Nanobody design against SdhE

The target is the FAD assembly factor SdhE from Gammaproteobacteria.

Target sequence: MSSSESKEDRKRRLTWQCRRGIKEIEVLIVPFFEKHFDSLSLDEQNNFEEFLKEQDADIFEWFTMRVKPTDPLMAAMVDVILSRMAPGL

Starting nanobody, numbered sequentially along its chain: QVQLVETGGGLVQPGGSLKLSCAASGSISSFDIVGWYRQAPGKQRELVATMFGKFAIISEDSVKGRFTISRDNAKNTVYLQMNSLKPEDTAVYYCNAKTARSDYPQYWGQGTQVTVSS

Computed backbone of the complex, before any changes:
């Protein structure tokens, strides 16, 4: 399917995709998206969109830093999110 | 089994403060996520504050700047400091603890009532 999605439509869709069943990860993801998504490079924005396709349980374990993502792109995205949401940690 | 017991609730005037405590019967450090939910009459239980990893997050916009979450692992206790209380903060406050792994149980306290009324 060919996409003609506008920037506004993309942001609306991603806003919905930031909502999660595990509330604790949502409280990091939503503010990160609202504050930082527009400042990411295009590659980082695409990587964030792929990150949102991961399962809540996996993201949960990644944010607690007990499990590292096996995919280097997911590991980089988790590091970006944590560095922006918890600077100095 | 771990038991969580909340204390520190009560009746307080608008503008007042309360400090809630959640004491755990086991080691609180064995949990990846601890936090506070609240449930007002007729409403769904909502996340108010949580600690996991290096994060201490106040999740409700209406309480940011007024509430602070902290923990003392030596005392197996999680705290919620609530300042500048408003009538809309009236609810039963519940302590919650869980691990990062989906196959482990989560635990809830029985709750403590906070009532903000003149």
């Amino acid at each position: 399917m060919s996409s003609s999605e506008s920037k506004e439509d993309r942001k609306r869709r991603l806003t919905w995709q930031c909502r999660r069943g595990i509330k604790e990860i949502e409280v990091l993801i939503v503010p990160f998206f609202e504050k930082h998504f527009d400042s990411l490079s295009l590659d980082e924005q695409n990587n964030f969109e792929e990150f949102l396709k991961e399962q809540d349980a996996d993201i949960f374990e990644w944010f607690t830093m007990r499990v590292k993502p096996t995919d280097p792109l997911m590991a980089a995205m988790v590091d970006v999110i944590l560095s922006r949401m918890a600077p100095g940690l | 089994q771990v038991q969580l017991v909340e204390t520190g609730g009560g009746l307080v005037q608008p503008g007042g403060s309360l400090k809630l405590s959640c004491a755990a019967s086991g080691s609180i450090s064995s949990f990846d996520i601890v936090g506070w939910y609240r449930q007002a009459p007729g409403k769904q239980r909502e996340l108010v504050a949580t600690m996991f990893g290096k994060f201490a997050i106040i999740s409700e916009d209406s309480v940011k700047g007024r509430f602070t979450i902290s923990r003392d692992n030596a005392k197996n206790t999680v705290y919620l400091q609530m300042n500048s209380l408003k009538p809309e903060d009236t609810a039963v406050y519940y302590c919650n603890a869980k691990t990062a792994r989906s196959d482990y149980p989560q635990y809830w306290g029985q709750g403590t009532q906070v009532t903000v009324s003149s």

All structures and binding outcomes here are computed, and none has been checked by experiment.

1. What does K54R, in the binder's CDR2, do to the starting design? Prediction: computed binding is about the same. Lys54 rests against the target's Met65 and Leu89, whereas arginine only grazes Leu82, Ala86 and Pro87. Neither forms a salt bridge, which suggests that these long, positive side chains contribute little here. The starting design remains the incumbent, the best so far.

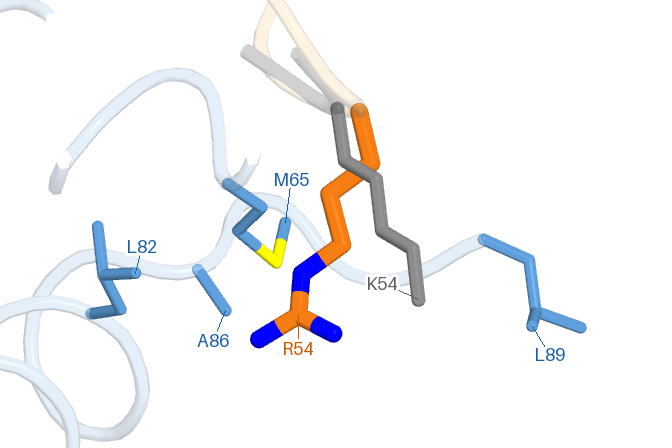
K54R near target Met65, Leu82, Ala86 and Leu89, with the old side chain gray, the new one orange and target residues blue. Each close-up shows one of several predicted models, with close polar atoms joined by dashes; the description keeps to bonds found in a majority of the models.

2. How does D32G, which removes a CDR1 side chain, compare with the incumbent? Prediction: computed binding hardly moves. Asp32 forms a salt bridge with the target's Arg66, while glycine just brushes Phe60, Thr64 and Arg66. Elsewhere, the binder's Phe52 and Lys98 gain packing, and its Phe55 and Ile57 lose some. The salt bridge appears dispensable, or else these shifts compensate for it. Asp32 stays.

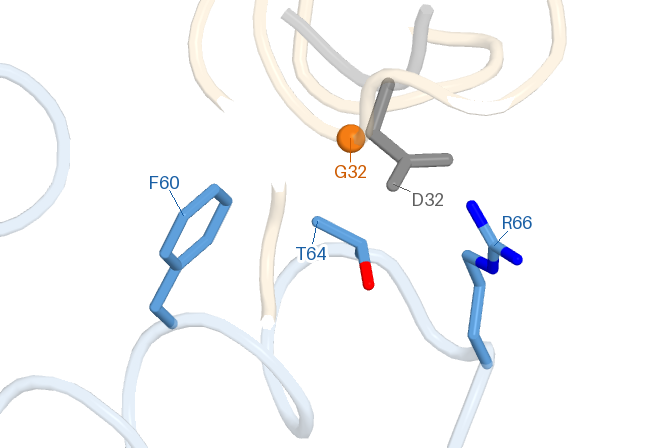
D32G with target Phe60, Thr64 and Arg66.

3. What follows from T50Y in CDR2? Prediction: this is expected to be a far weaker binder. The small Thr50 sits against the target's Glu24, a residue also held by the binder's Tyr37 and Lys98. With tyrosine, the complex cannot be modelled reliably, so the new contacts are unknown. A large ring plausibly overcrowds the space around the glutamate. Thr50 is retained.

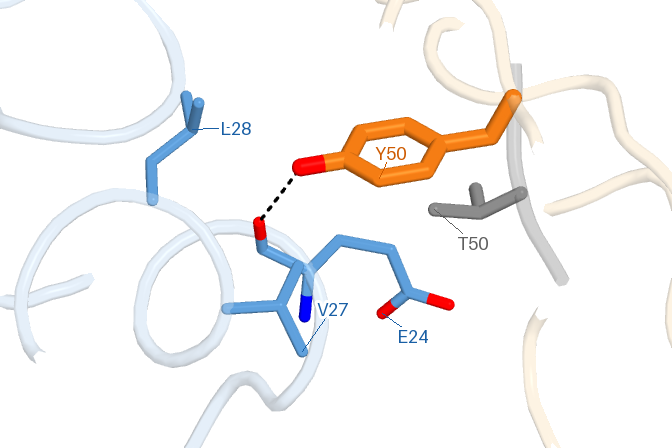
T50Y with target Glu24, Val27 and Leu28.

4. How does the design fare with F52K, also in CDR2? Prediction: computed binding goes down sharply. Phe52 lies across the target's Glu24, Leu28 and Thr64, and the lysine variant finds no dependable placement. Although lysine could in principle pair with Glu24, this spot seems to need the broad, nonpolar face of a ring. The incumbent keeps Phe52.

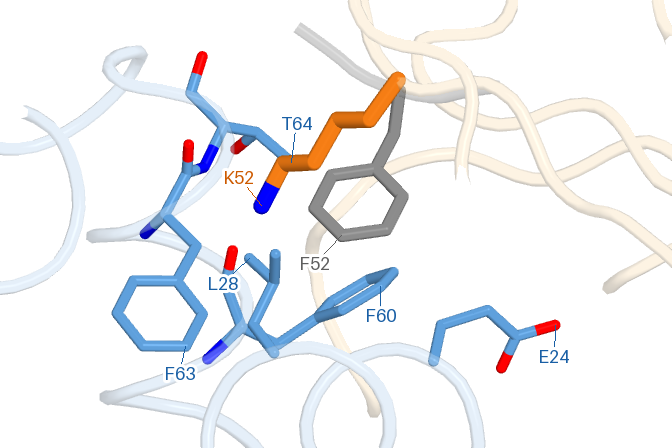
F52K, laid onto the earlier design's pose, with target Glu24, Leu28, Phe60, Phe63 and Thr64.

5. What is the effect of F55D, further along the same loop? Prediction: a much weaker binder is expected. Phe55 nestles among the target's Leu28, Leu82, Met85 and Ala86, all nonpolar. With aspartate, the binder's position becomes uncertain. The likely cost is twofold: hydrophobic packing disappears, and a charge faces a surface that cannot replace the water around it. The mutation is dropped.

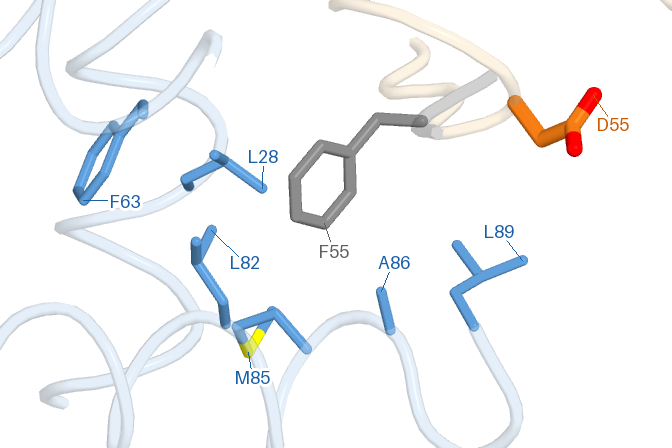
F55D, laid onto the earlier design's pose, with target Leu28, Phe63, Leu82, Met85, Ala86 and Leu89.

6. What happens when K98R exchanges one positive residue for another in CDR3? Prediction: computed binding goes down a long way. Lys98 forms a salt bridge with the target's Glu24 and leans on Phe60. Arginine yields no trustworthy model of the complex, so charge alone seems insufficient. Its wider, flat tip may not fit where lysine's compact amino group does. Lys98 stays.

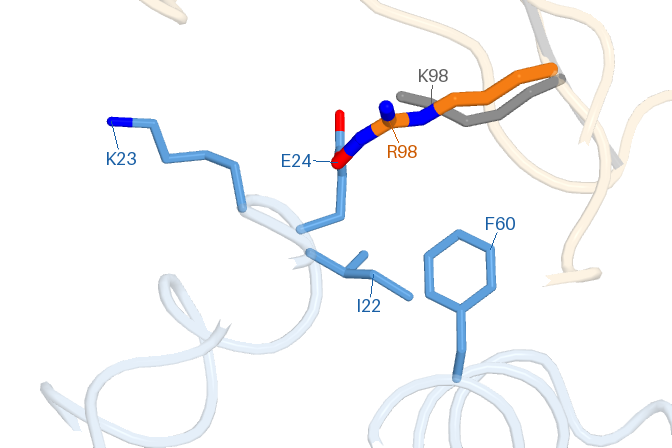
K98R with target Ile22, Lys23, Glu24 and Phe60.

7. Back in CDR1, what does D32Y do? Prediction: the variant is expected to be a weaker binder. Aspartate pairs with the target's Arg66, whereas the tyrosine variant has no well-defined binding arrangement. Since glycine gives up the same salt bridge without a penalty, tyrosine's bulk is a likelier cause than the missing charge. The incumbent is unchanged.

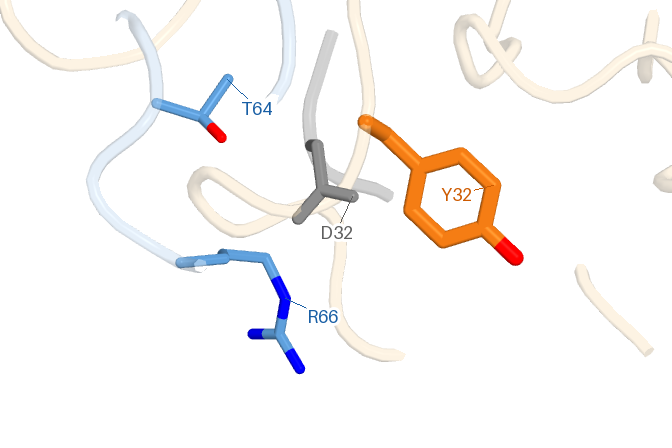
D32Y with target Thr64 and Arg66.

8. How does I57L, a swap between isomers in CDR2, compare? Prediction: computed binding goes up. Both side chains lie against the target's Val27 and Leu28. The binder's Phe55 now reaches Leu89 instead of Met85, while its Asp32 loses packing against Arg66 and its Ser59 leaves Val27. These exchanges do not clearly explain the gain, though leucine's different branching may fit the nonpolar helix surface better. The I57L design becomes the incumbent.

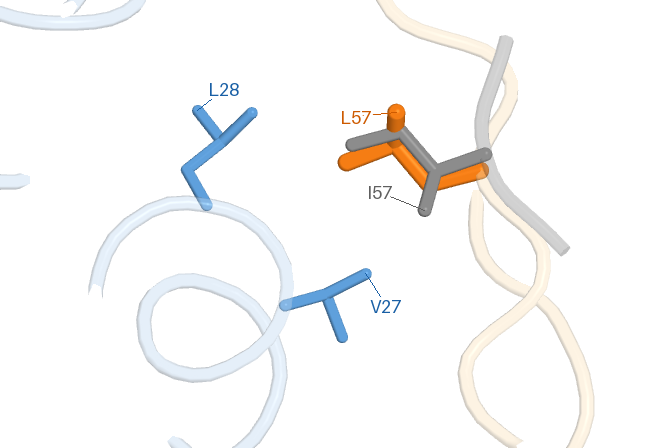
I57L with target Val27 and Leu28.

9. With Leu57 in place, what does K54R do? Prediction: this time computed binding goes down. Lysine and arginine both touch the target's Leu89, so the contacts offer no explanation. Given the neutral result in trial 1, a general penalty for arginine here seems unlikely. Lys54 is kept.

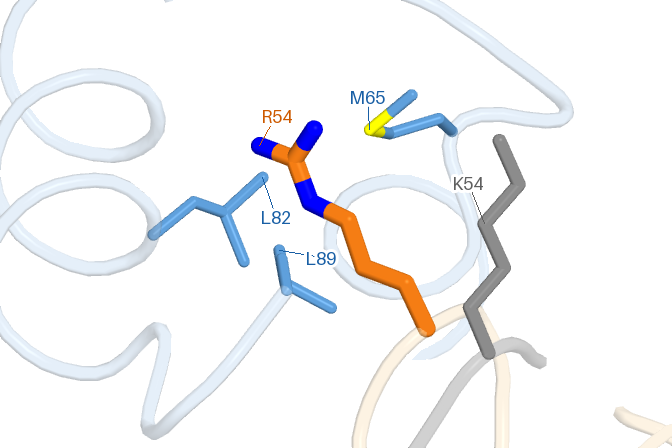
K54R with target Met65, Leu82 and Leu89.

10. What comes of N96K, which adds a positive charge at the base of CDR3? Prediction: a weaker binder is expected. Asn96 only skims the target's Glu24. Lys96 forms a salt bridge with it, but the binder's Lys98 loses its own, even as Arg101 gains one with the target's Glu61. The new lysine appears to compete with a well-placed partner instead of reinforcing it. Asn96 stays.

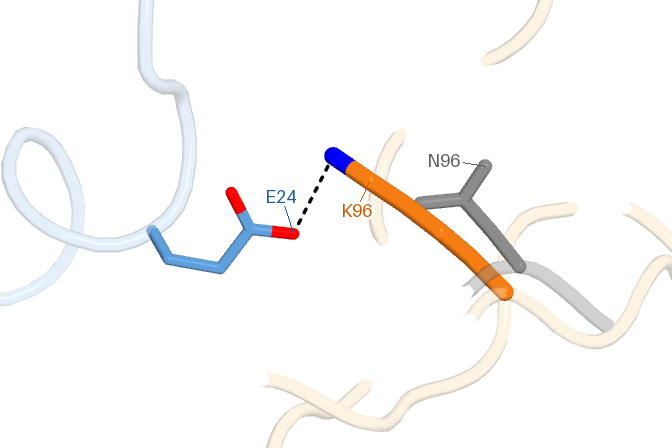
N96K with target Glu24.

11. How does the incumbent respond to I33T in CDR1? Prediction: computed binding goes up. Threonine keeps isoleucine's contacts with the target's Glu24 and Phe60. In addition, the binder's Asp32 settles against Thr64, and its Phe52 against Phe63 and Thr64. A smaller residue may let these neighbors approach more closely, and a polar one may be more comfortable beside the glutamate. The new incumbent carries I33T/I57L.

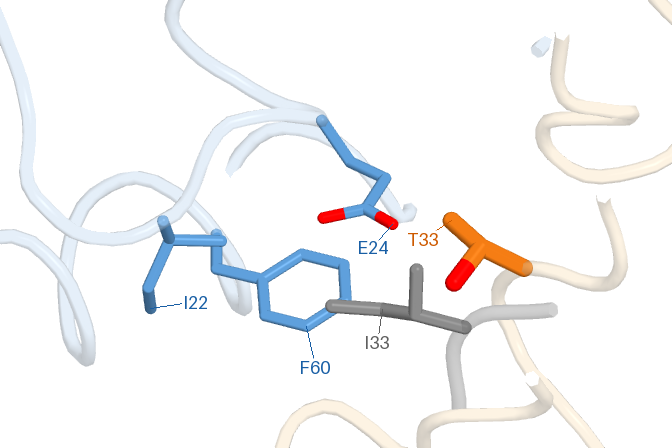
I33T with target Ile22, Glu24 and Phe60.

12. What does F52V, a smaller nonpolar residue in CDR2, do? Prediction: the design is expected to be a far weaker binder. Phe52 now spans the target's Leu28, Phe60, Phe63 and Thr64, of which valine reaches only Thr64. Renewed packing between the binder's Asp32 and the target's Arg66 does not make up the loss. Taken with F52K, this suggests that the ring's size and shape matter, beyond being nonpolar. Phe52 remains.

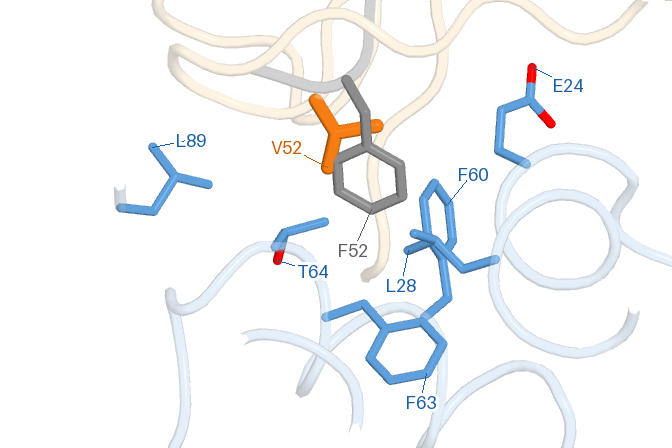
F52V with target Glu24, Leu28, Phe60, Phe63, Thr64 and Leu89.

13. What is the result of K54R on the I33T/I57L background? Prediction: computed binding stays roughly level. Lysine makes only glancing contact with the target's Gly88, and arginine has no consistent partner at all. With so little at stake, the swap probably has little to change. The incumbent stands.

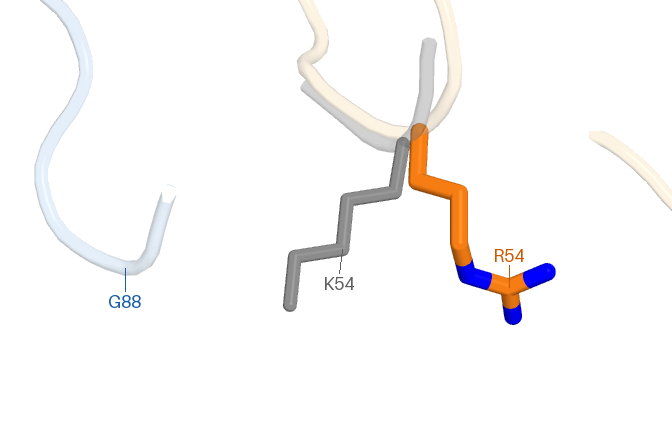
K54R with target Gly88.

14. What happens when G53P puts proline into CDR2? Prediction: a stronger binder is expected. Gly53 has no lasting contact with the target, whereas the proline ring sits against Thr64 and Arg66. The binder's Lys54 also regains the target's Met65, and its Ser59 regains Val27. Proline adds contact surface and may also stiffen the loop in a shape that suits Phe52 and Phe55. The incumbent is now I33T/G53P/I57L.

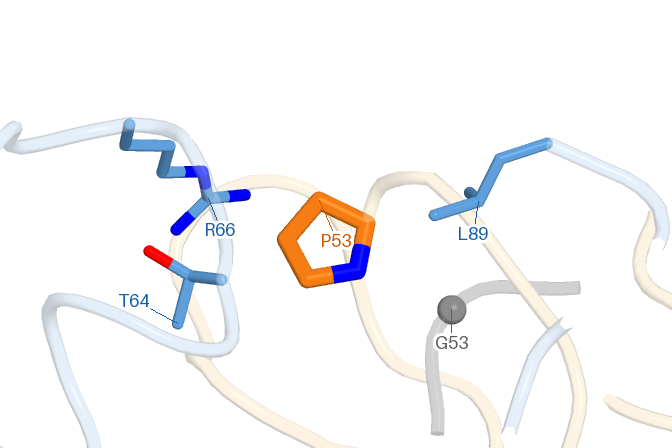
G53P with target Thr64, Arg66 and Leu89.

15. How does Y104I, in CDR3, fare? Prediction: computed binding is essentially unchanged. Tyr104 does not regularly meet the target, while isoleucine rests against Ile22, Ala57 and Phe60. The contacts do not explain why this added nonpolar packing brings no gain, but they show that touching more of the target need not improve a prediction. Tyr104 is kept.

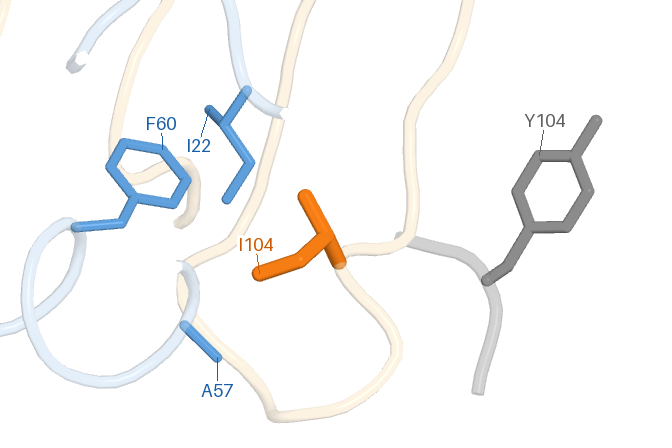
Y104I, with the old binder laid onto the new pose, beside target Ile22, Ala57 and Phe60.

16. What is the effect of S29K in CDR1? Prediction: the variant is expected to bind about as well as the incumbent. Both serine and lysine make a backbone hydrogen bond to the target's Arg66. Because that bond uses the binder's main chain, it can survive a change of side chain, which probably accounts for the tolerance. Ser29 stays.

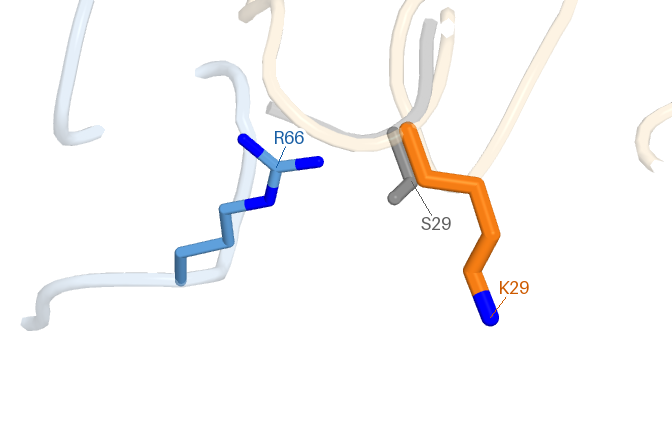
S29K with target Arg66.

17. How does F55R in CDR2 compare with the incumbent? Prediction: computed binding goes down steeply. Phe55 contacts the target's Leu28, Leu82, Ala86 and Leu89, and arginine keeps only Leu82 and Ala86. The binder's Lys54 also loses Met65, although its Tyr37 picks up the target's Lys23. With aspartate and arginine both faring so poorly, this hydrophobic patch appears to disfavor charge of either sign. Phe55 is retained.

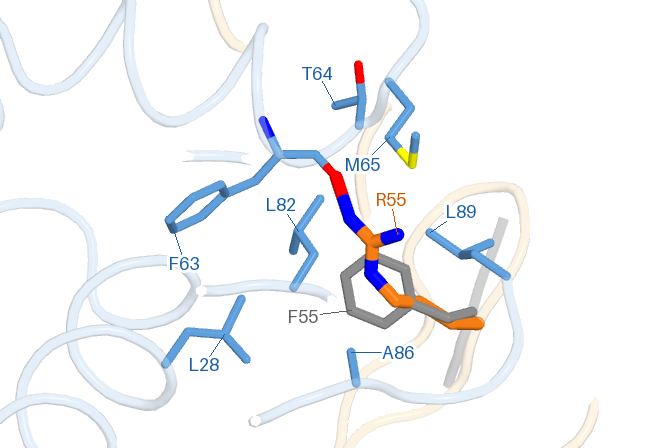
F55R with target Leu28, Phe63, Thr64, Met65, Leu82, Ala86 and Leu89.

18. What does K54R do with Pro53 as its neighbor? Prediction: there is no appreciable change in computed binding. Either side chain lies against the target's Met65. Across the backgrounds tried, arginine is neutral or worse and never finds a charged partner, consistent with a peripheral position. Lys54 stays.

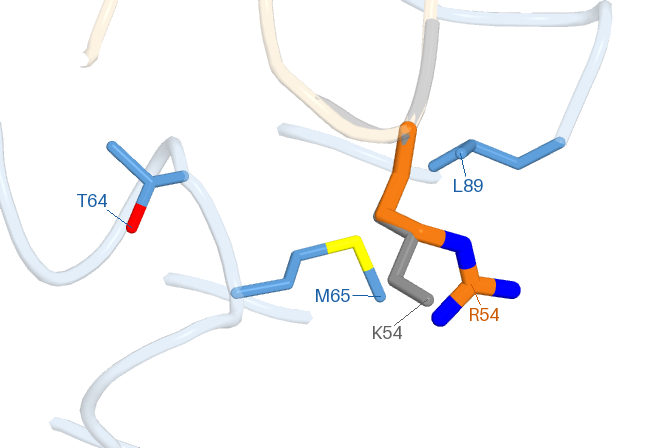
K54R with target Thr64, Met65 and Leu89.

The best design overall carries I33T/G53P/I57L. It is expected to be a much stronger binder than the starting nanobody, and its interface is modelled with confidence.

Final sequence: QVQLVETGGGLVQPGGSLKLSCAASGSISSFDTVGWYRQAPGKQRELVATMFPKFALISEDSVKGRFTISRDNAKNTVYLQMNSLKPEDTAVYYCNAKTARSDYPQYWGQGTQVTVSS

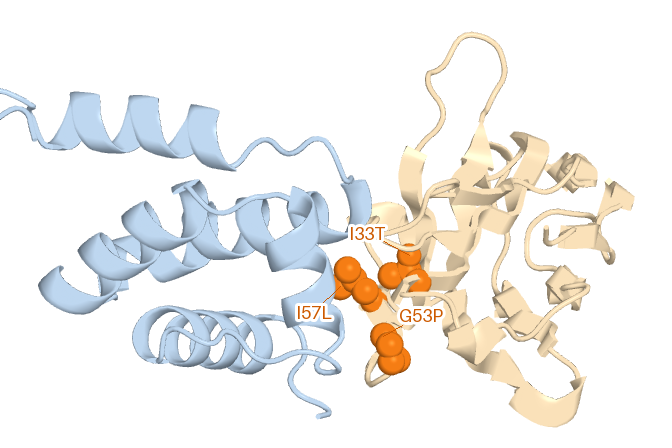
The whole final complex, with the target pale blue, the binder pale orange and the side chains that differ from the start as orange spheres.

What does SdhE want from a binder? The predictions favor a closely fitted, nonpolar CDR2. Binder position 52 calls for a large ring such as phenylalanine, spanning the target's Leu28, Phe60, Phe63 and Thr64, and position 55 for a bulky hydrophobic residue against Leu28, Leu82, Ala86 and Leu89. Proline at 53 and leucine at 57 complete this surface.

Around the target's Glu24, the predictions favor a precise arrangement of binder residues: lysine at 98 for the salt bridge, Tyr37 for a hydrogen bond, and compact threonines at 33 and 50. The binder's Asp32 pairs with the target's Arg66, though glycine serves about as well. Its Arg101 pairs with the target's Asp58 and Glu61, a contribution that no trial tests directly. The substitutions tried at binder positions 29, 54 and 104 bring no predicted gain.

The changes to avoid, by these predictions, are charge at 52 or 55, a smaller side chain at 52, tyrosine's bulk at 32 or 50, arginine at 98, and a lysine at 96 that competes for the target's Glu24.